Researcher: A phenylalanine on a target helix meets two binder helices at once. The target is a Bro-N domain-containing protein from Bacillota, and its partner is a 92-residue minibinder.

Target sequence: MKTQKFENNLFELEVKTENGESLFNAETVARSLGFVETKNGKEYVRWRTVNGYLKKYLSQEVAKNDFISEPMVYKLAFKANNALAEKFQDWLASEVLPQIRKHGMYATDELLNNPDLLIEVATKLKEERTLRLVAEQKVAEMQPKVNYHDIILANKSVTPISFIAKNYGMSARQMNKLLHDFGIQYRQGKAWLLYAKYQNEGYTHIEMVPVQGTDNLKPIMKWTQKGHLFLYNFLKEHDILPNIELF

Starting binder: GDDDDEEEWAKEDKKFEKVKKKVVKAVKKLIKKYKELAKKDPKNKVLYLDFAEDLEGILKKLEKAKSALMVSPITILKLGVLIIAYIQIKLQ

Structure prediction before any mutation:
Amino acid sequence: MKTQKFENNLFELEVKTENGESLFNAETVARSLGFVETKNGKEYVRWRTVNGYLKKYLSQEVAKNDFISEPMVYKLAFKANNALAEKFQDWLASEVLPQIRKHGMYATDELLNNPDLLIEVATKLKEERTLRLVAEQKVAEMQPKVNYHDIILANKSVTPISFIAKNYGMSARQMNKLLHDFGIQYRQGKAWLLYAKYQNEGYTHIEMVPVQGTDNLKPIMKWTQKGHLFLYNFLKEHDILPNIELF
Amino acid sequence: GDDDDEEEWAKEDKKFEKVKKKVVKAVKKLIKKYKELAKKDPKNKVLYLDFAEDLEGILKKLEKAKSALMVSPITILKLGVLIIAYIQIKLQ
């Protein structure tokens, strides 16, 4: 059986056709989707992770030089938690599969030719979040060396919400609204206060800060290390991750 | 201002609720479509049913969200993956 190689500046993919089905070299899929780890400056595929995701569908583990079905490629793309998965899927659909199928079978049906509410929501959310997930070729080349948990533990000072929000690609306004919507805090006048459930946990400290150009003070709620860690774990449970962990 | 923030949030949340209703309806349709695929393709039955279950998880997150900020970018990306997958499977 002949194999074909496809590549661009981000991806490399090896494909073959057997009995009318497209089969994809598992190593190239895994590398394209970022299922890799770095040891001594070399990248290795995280085969345990890949097989953990696919074992339910296969009688044998996938190894180097094995090929997987097109639906299994989609399952791996679904499990990838990075911007590469979206770019990979777009490339596969627009460039690779049409060439394999010979006739540009990117003919769209009514379900997805018309602007879909799903596309509209995704586009609007990307615009509001400044497309931080469109981080470029650096994402594919970098591995997180230190997780956000360790970054929090290195800082024992209280932290304003604006600094925490920046790590999530949000403004202070957006992060405070998010925490309000989750039922963590409420607004009383110009101040943010924790709900009773969280009030006595040592999560925050209120500082009185001068109002510029006046003799007045205003209360500013700042987050302790313990509070910052609580927010991280809470948001992580809801799939809201700081930017450093999205790569 | 402070009063402006609450007013702006109310506008944003109202707009989000309109979009959310339409997205939820579309996700429910896609769940049904993957279940139909599973019936027609015994070879991939387990995987297509798992895609339907994956969409049920996304649906629950969407239904619980009160604002666009509560919908993770990862949730949106994952939904996009399953939409594209469905199109490509149907194009075969």
């Amino acid at each position: 059986m002949k194999t074909q190689k496809f590549e661009n500046n981000l991806f490399e993919l090896e494909v073959k056709t057997e009995n009318g089905e497209s089969l994809f070299n598992a190593e190239t899929v895994a590398r394209s989707l970022g299922f890799v780890e770095t040891k001594n400056g070399k990248e290795y595929v995280r085969w345990r992770t890949v097989n953990g995701y696919l074992k339910k569908y296969l009688s044998q583990e996938v190894a180097k030089n094995d090929f997987i079905s097109e639906p299994m490629v989609y399952k791996l793309a679904f499990k990838a938690n990075n911007a590469l998965a979206e770019k990979f899927q777009d490339w596969l659909a627009s460039e690779v599969l049409p060439q394999i199928r010979k006739h540009g079978m990117y003919a769209t049906d009514e379900l997805l030719n018309n602007p879909d509410l799903l596309i509209e929501v995704a586009t609007k959310l990307k615009e509001e979040r400044t497309l931080r997930l469109v981080a470029e070729q650096k994402v594919a080349e970098m591995q997180p060396k230190v997780n956000y948990h360790d970054i929090i533990l290195a800082n024992k000072s209280v932290t304003p919400i604006s600094f925490i929000a920046k790590n999530y690609g949000m403004s202070a306004r957006q992060m405070n609204k998010l925490l309000h919507d989750f039922g963590i805090q409420y607004r009383q006048g110009k101040a943010w206060l924790l709900y009773a459930k969280y009030q006595n946990e040592g999560y925050t400290h209120i500082e009185m800060v001068p109002v510029q150009g006046t003799d007045n003070l205003k209360p500013i709620m700042k987050w302790t290390q313990k509070g910052h860690l609580f927010l991280y774990n809470f948001l992580k449970e809801h799939d809201i991750l700081p930017n450093i962990e999205l790569f | 201002g402070d009063d402006d923030d609450e007013e702006e949030w109310a506008k944003e949340d109202k707009k989000f609720e309109k979009v959310k209703k339409k997205v939820v309806k579309a996700v429910k349709k896609l769940i049904k479509k993957y279940k139909e695929l599973a019936k027609k393709d015994p070879k991939n039955k387990v995987l297509y049913l798992d895609f339907a279950e994956d969409l049920e998880g996304i649906l629950k997150k969407l239904e619980k969200a009160k604002s666009a900020l509560m919908v993770s970018p990862i949730t949106i990306l994952k939904l996009g993956v399953l939409i594209i997958a469905y199109i490509q499977i149907k194009l075969q």

How are the mutations judged?

Modeller: Every structure and outcome comes from computed models of the complex and its interface, with nothing measured. Each candidate is made from, and compared with, the best design so far, called the baseline.

Researcher: Binder Leu91, in helix 3, only grazes target Arg101, Met105 and Ala107. What does Leu91Gln do?

Modeller: Predicted binding is unchanged. The glutamine hydrogen-bonds to target Arg101, but a bond so near the chain's end may offer little over one to water. As with any tie, the baseline stays.

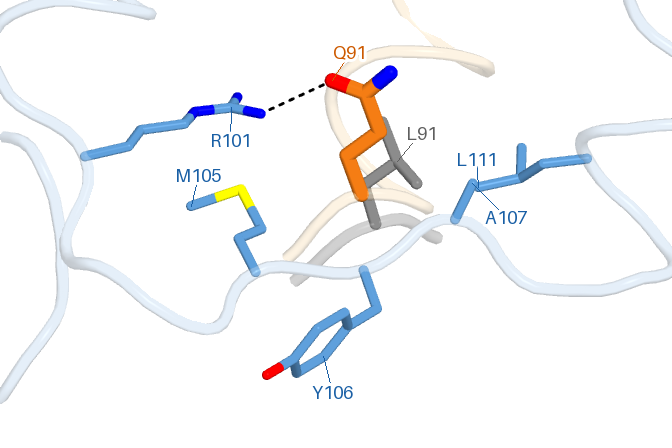
Leu91Gln, with the old side chain gray, the new one orange, and target residues including Arg101, Met105 and Ala107 blue. Here and below, any dashes link polar atoms that lie close in one sampled model; some don't hold up in repeat predictions, and the text doesn't count them.

Researcher: And Ile74Thr, where binder helix 3 rests against target Leu241 and Leu246?

Modeller: It scores level with the baseline. Threonine lies against target Asn81 instead, so a new polar neighbour may offset the lost hydrophobic contacts.

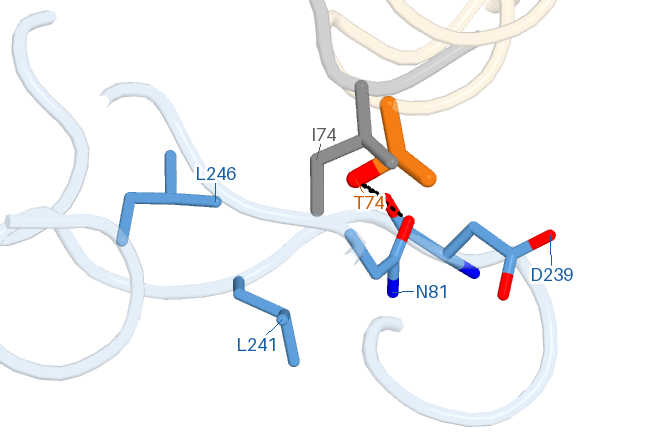
Ile74Thr with target Asn81, Asp239, Leu241 and Leu246.

Researcher: Binder Leu47, in helix 2, sits among target Tyr57, Pro71, Met72 and Lys75. How does Leu47Gln fare?

Modeller: It scores below the baseline and is dropped. The models cannot place this candidate reliably, so its contacts are unknown. A polar amide is plausibly a poor match for that largely hydrophobic patch.

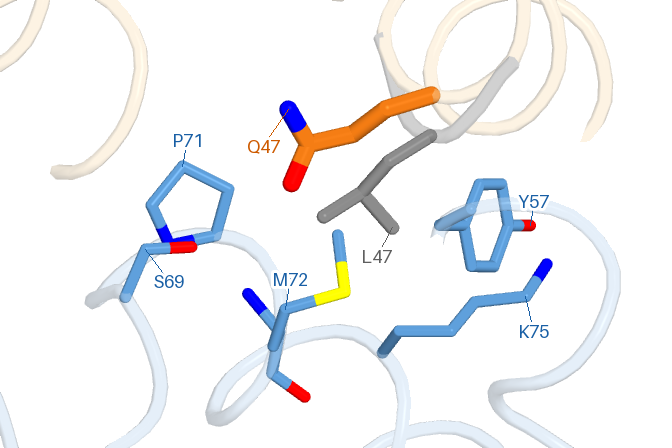
Leu47Gln with target Tyr57, Pro71, Met72 and Lys75.

Researcher: What about Ile83Met in helix 3, where the isoleucine just brushes target Leu118?

Modeller: Predicted binding stays about the same. Methionine reaches target Leu118, Ile119 and Ala122, while binder Asp5 loses its salt bridge to target Arg187. The gain and loss may cancel, or this position may matter little.

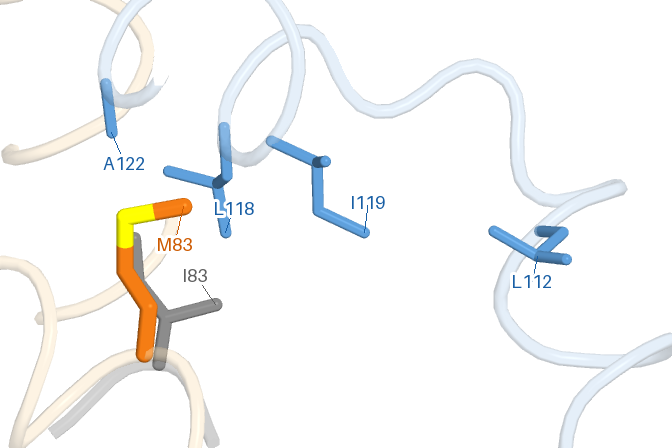
Ile83Met with target Leu118, Ile119 and Ala122.

Researcher: Trp9Glu + Ile83Gly changes that same isoleucine along with a helix 1 tryptophan lying against target Arg173, Lys177 and Trp192. What happens?

Modeller: The pair ties with the baseline. Binder Glu9 keeps only target Lys177, and the glycine remains marginally in touch with target Leu118. Binder Glu6 takes over from Asp5 in pairing with target Arg187, and binder Glu12 loses its bridge to target Arg173. This charged region seems able to rearrange at little cost.

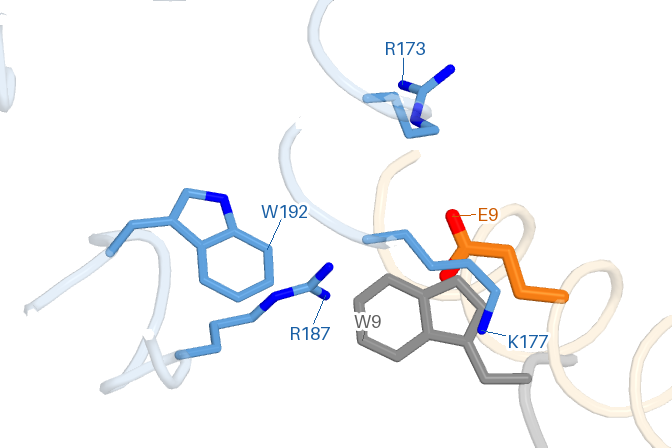
Trp9Glu with target Arg173, Lys177, Arg187 and Trp192.

Researcher: Binder Asp41, in a loop, has no consistent target partner, and Ile84 in helix 3 touches target Gln89. How about Asp41Ser + Ile84Leu?

Modeller: Predicted binding is unchanged. Serine finds no partner either, and leucine keeps the contact with target Gln89, so the target probably sees much the same surface.

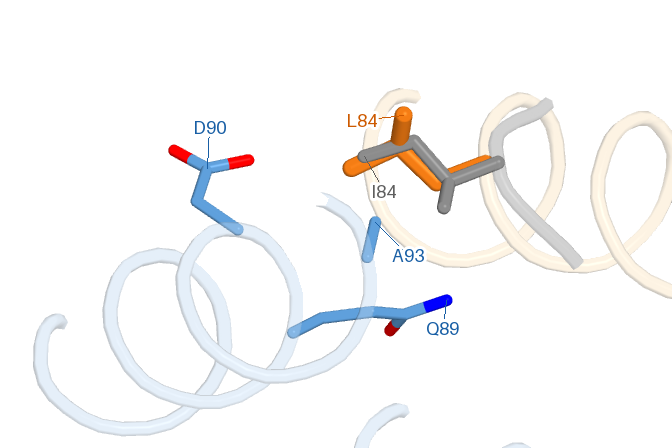
Ile84Leu with target Gln89, Asp90 and Ala93.

Researcher: Binder Leu77, in helix 3, leans on target Glu86. What comes of Leu77Arg?

Modeller: It is predicted to stabilize the complex and becomes the baseline. Arginine forms a salt bridge with target Glu86 and lies against target Asn82. A long side chain with a positive tip likely suits these polar, acidic surroundings better than leucine. Elsewhere, binder Val81 gains packing against target Gln89, while binder Glu12 loses its bridge to target Arg173.

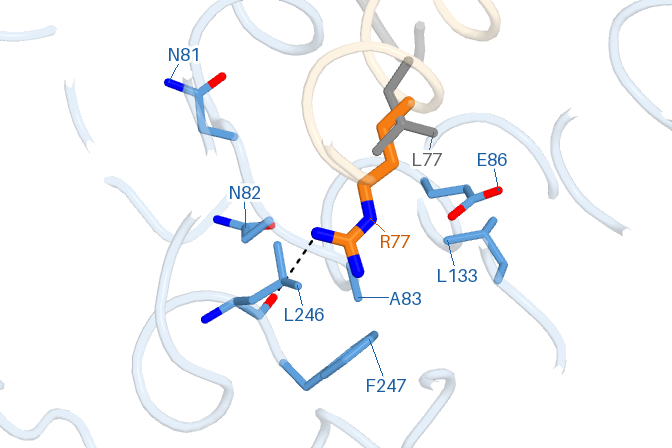
Leu77Arg with nearby target residues including Asn81, Asn82 and Glu86.

Researcher: In this baseline, binder Leu47 contacts target Tyr57, Pro71 and Lys75. What does Leu47Ile do?

Modeller: Predicted binding is improved, and the mutation is carried forward. Isoleucine keeps target Tyr57 and Pro71 and trades Lys75 for Met72. Binder Glu8 also pairs with target Arg173, and binder Ile58 meets target Phe78. The different branching may fit this hydrophobic patch better, though the gain could lie in those other shifts.

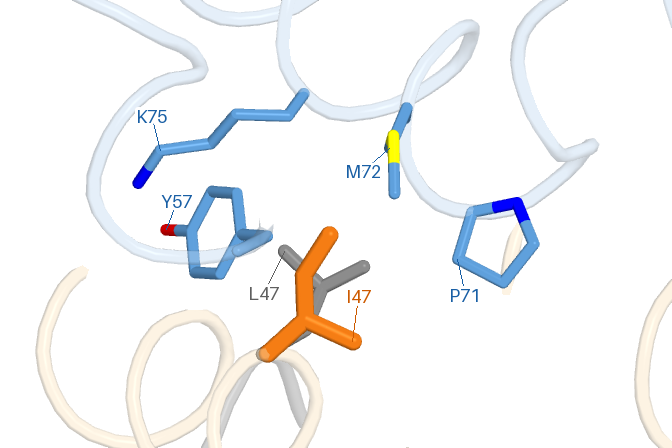
Leu47Ile with target Tyr57, Pro71, Met72 and Lys75.

Researcher: At the start of helix 1, binder Asp2 forms a salt bridge with target Arg187 and touches target Lys190. And Asp2Tyr?

Modeller: It scores alongside the baseline. Tyrosine lies against target Arg187, with a backbone hydrogen bond to it, which may compensate for the lost charge pair.

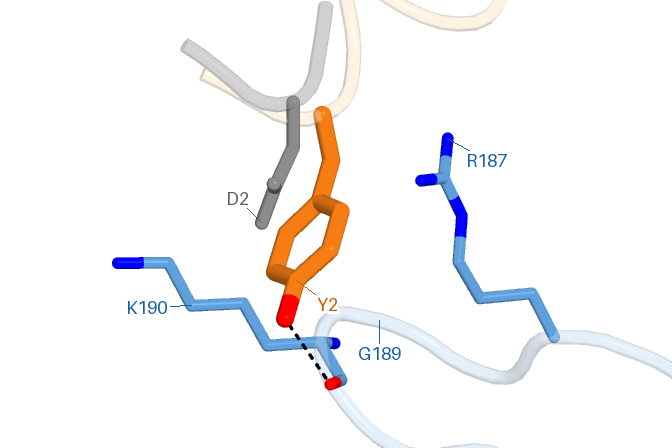
Asp2Tyr with target Arg187, Gly189 and Lys190.

Researcher: Consider Lys33Gly + Ile84Leu. The helix 1 lysine skims target Asn114, and the isoleucine still meets target Gln89.

Modeller: There is no real change in predicted binding. Glycine has no lasting contact, leucine adds target Ala93, and binder Leu91 picks up target Leu111. The extra packing may be too small to matter, or be offset by glycine's tendency to loosen a helix.

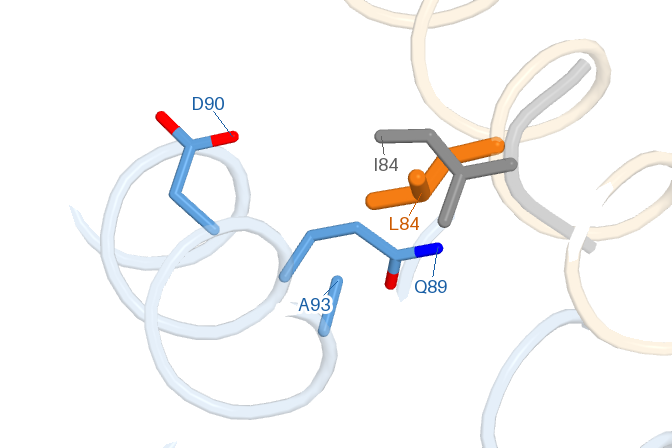
Ile84Leu beside target Gln89, Asp90 and Ala93.

Researcher: What of Lys66Asn + Ile87Val? The loop lysine hardly reaches target Asp181, and the helix 3 isoleucine has no regular partner in this baseline.

Modeller: The candidate scores about the same. Asparagine stays at the fringe of target Asp181 and valine makes no persistent contact, so there seems little to gain or lose.

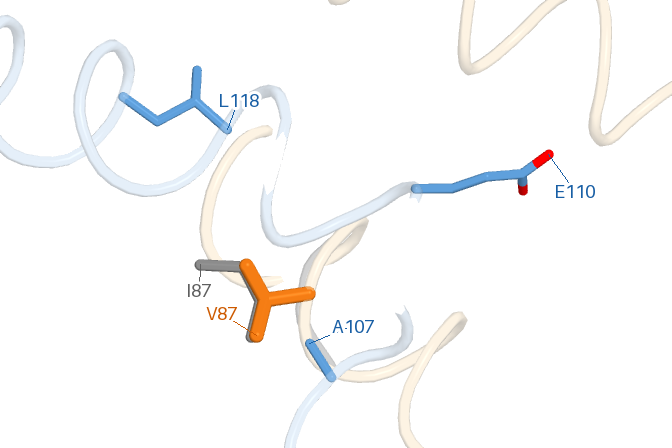
Ile87Val with target Ala107, Glu110 and Leu118.

Researcher: Binder Lys61, in helix 2, forms a salt bridge with target Asp239. How does Lys61Trp compare?

Modeller: Predicted binding holds steady. Tryptophan settles against target Phe182 and His238, while binder Lys78 takes up the bridge to target Asp239, perhaps covering the loss.

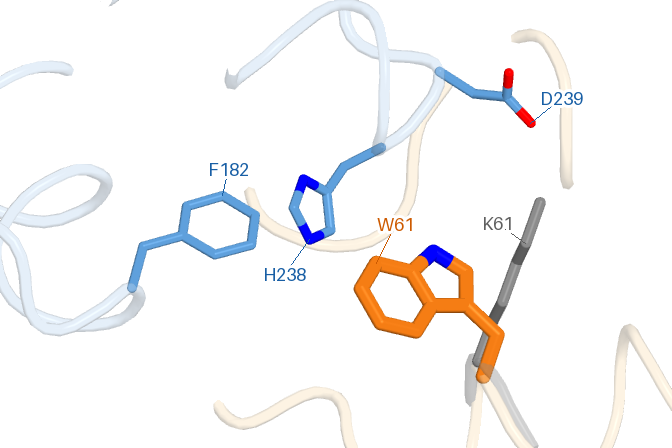
Lys61Trp with target Phe182, His238 and Asp239.

Researcher: And Lys43Leu, at a binder loop lysine that pairs with target Glu21?

Modeller: It ties with the baseline. Leucine finds nothing to hold, while binder Arg77 gains a hydrogen bond to the backbone of target Ala77. The loop's salt bridge probably contributes little, as is common where water competes for the charges.

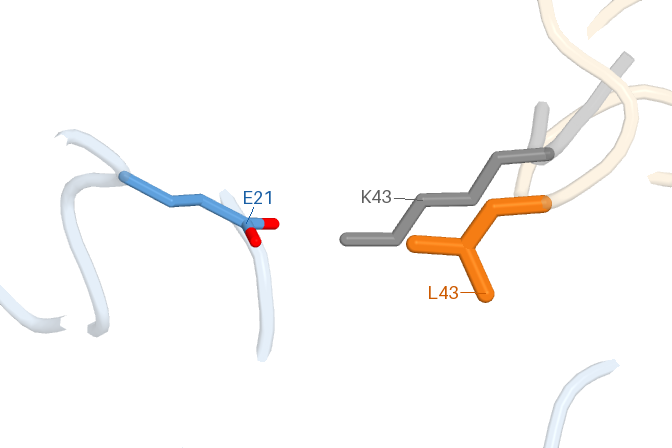
Lys43Leu with target Glu21.

Researcher: Binder Val24, in helix 1, makes no sustained contact with the target. What does Val24Ile do?

Modeller: Predicted binding is unchanged. Isoleucine makes none either, so the added carbon presumably lies outside the interface.

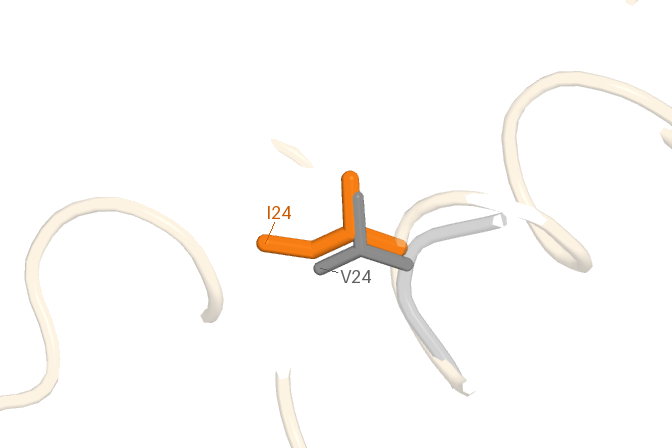
Val24Ile, with no target residue near enough to draw.

Researcher: Binder Ser72, in the loop before helix 3, touches target Asp239 and hydrogen-bonds to its backbone. How about Ser72Pro?

Modeller: It scores on a par with the baseline. Proline cannot donate that bond, but it sits against target Asp239 and Ile240, and this packing may make up the difference.

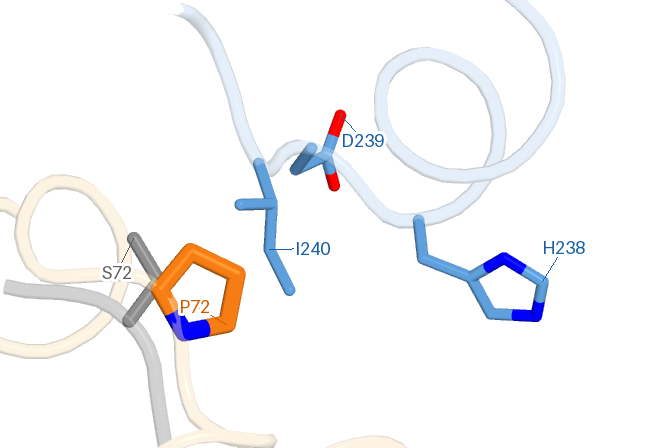
Ser72Pro with target His238, Asp239 and Ile240.

Researcher: Take Val23Thr + Ile84Leu. The helix 1 valine currently lacks a stable target contact, and the isoleucine rests on target Gln89.

Modeller: This candidate scores above the baseline, and both mutations are kept. Threonine contacts target Val121, and leucine shifts to target Tyr74 and Ala93. Binder Val81 also reaches that tyrosine as binder Phe51 leaves it, and binder Arg77 and Lys78 gain hydrogen bonds to the target's Ala77 backbone and Asn81, respectively. Helix 3 may be seated better. Neither mutation can take the credit alone, since Ile84Leu gives ties with other partners and Val23Thr is not isolated.

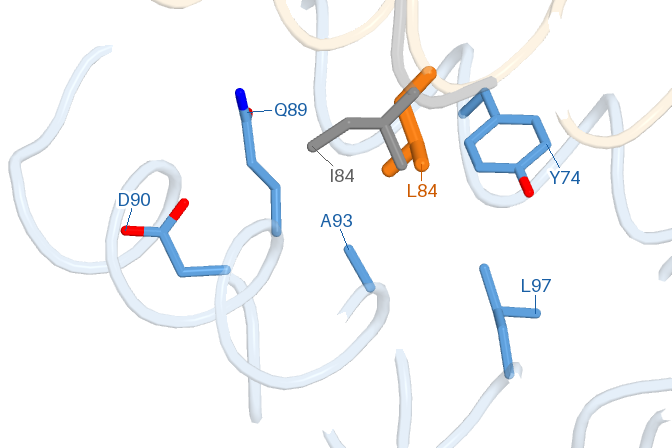
Ile84Leu with target Tyr74, Gln89, Ala93 and Leu97.

Researcher: Binder Ile47 touches target Tyr57, Pro71 and Met72. What happens with the reversal, Ile47Leu?

Modeller: Predicted binding is about the same, so isoleucine stays. Leucine exchanges target Met72 for Lys75, and binder Phe51 moves from target Pro71 to Tyr74. Isoleucine's earlier advantage apparently depends on the surrounding design, and here either hydrophobic side chain serves.

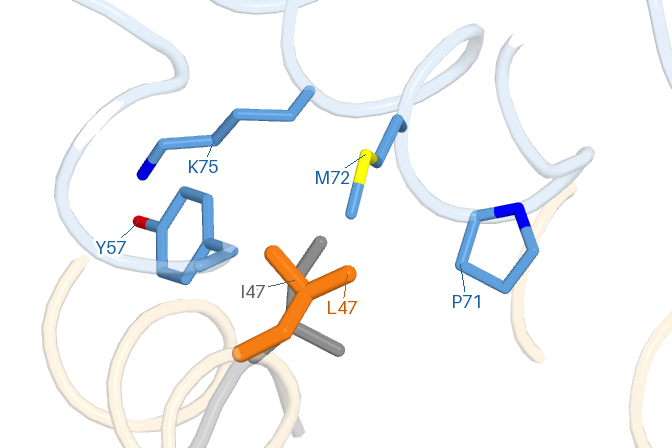
Ile47Leu with target Tyr57, Pro71, Met72 and Lys75.

Researcher: Binder Asp54, in helix 2, forms a salt bridge with target Lys75 and lies against target Phe78. What does Asp54Leu do?

Modeller: It is predicted to destabilize the complex greatly, and is discarded. Leucine still meets target Phe78 but cannot pair with the lysine, and binder Lys78 loses its hydrogen bond to target Asn81. Binder Asp50 picks up target Lys75 without rescuing the candidate, which suggests that the placement of the negative charge matters.

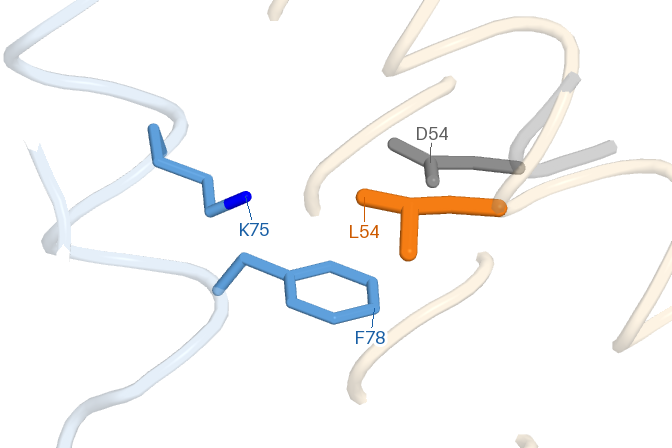
Asp54Leu with target Lys75 and Phe78.

Researcher: Which design comes out best overall?

Modeller: The one carrying Val23Thr + Leu47Ile + Leu77Arg + Ile84Leu. It scores far above the starting binder, and its interface is predicted with confidence.

Final binder: GDDDDEEEWAKEDKKFEKVKKKTVKAVKKLIKKYKELAKKDPKNKVIYLDFAEDLEGILKKLEKAKSALMVSPITIRKLGVLILAYIQIKLQ

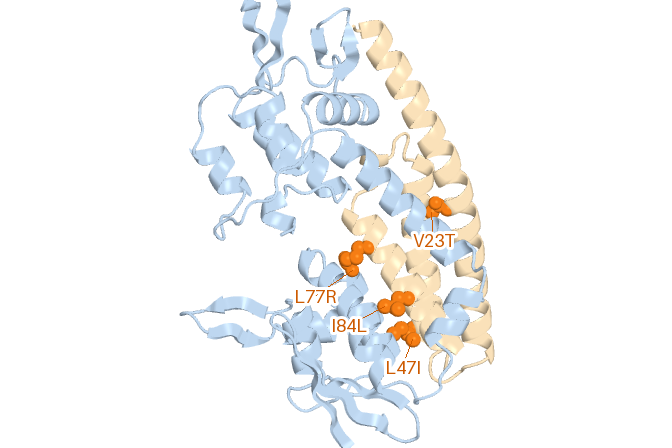
The final complex, with the target pale blue, the binder pale orange, and side chains that differ from the start as orange spheres.

Researcher: So what does this target want from a binder?

Modeller: The predictions favor binder helices 2 and 3 gathered around target Tyr74, Lys75 and Phe78. On helix 2, they favor isoleucine or leucine at 47 against target Tyr57 and Pro71, and aspartate at 54 facing target Lys75. On helix 3, they prefer arginine to leucine at 77. Its salt bridge with target Glu86 comes and goes, and in the final model it lies along that residue and hydrogen-bonds to the backbones of target Ala77 and Ala80. Binder Leu84, against target Tyr74 and Ala93, is favored together with binder Thr23, against target Val121.

Acidic residues on binder helix 1 face target Arg173, Lys177 and Arg187, though that region tolerates substitution, as do binder positions 43, 61, 72, 74, 83 and 91. Extra hydrophobic contact at 61 or 83 brings no predicted gain. What the predictions warn against is a polar side chain such as glutamine at binder position 47 and, above all, trading the charge at 54 for a hydrophobic one such as leucine.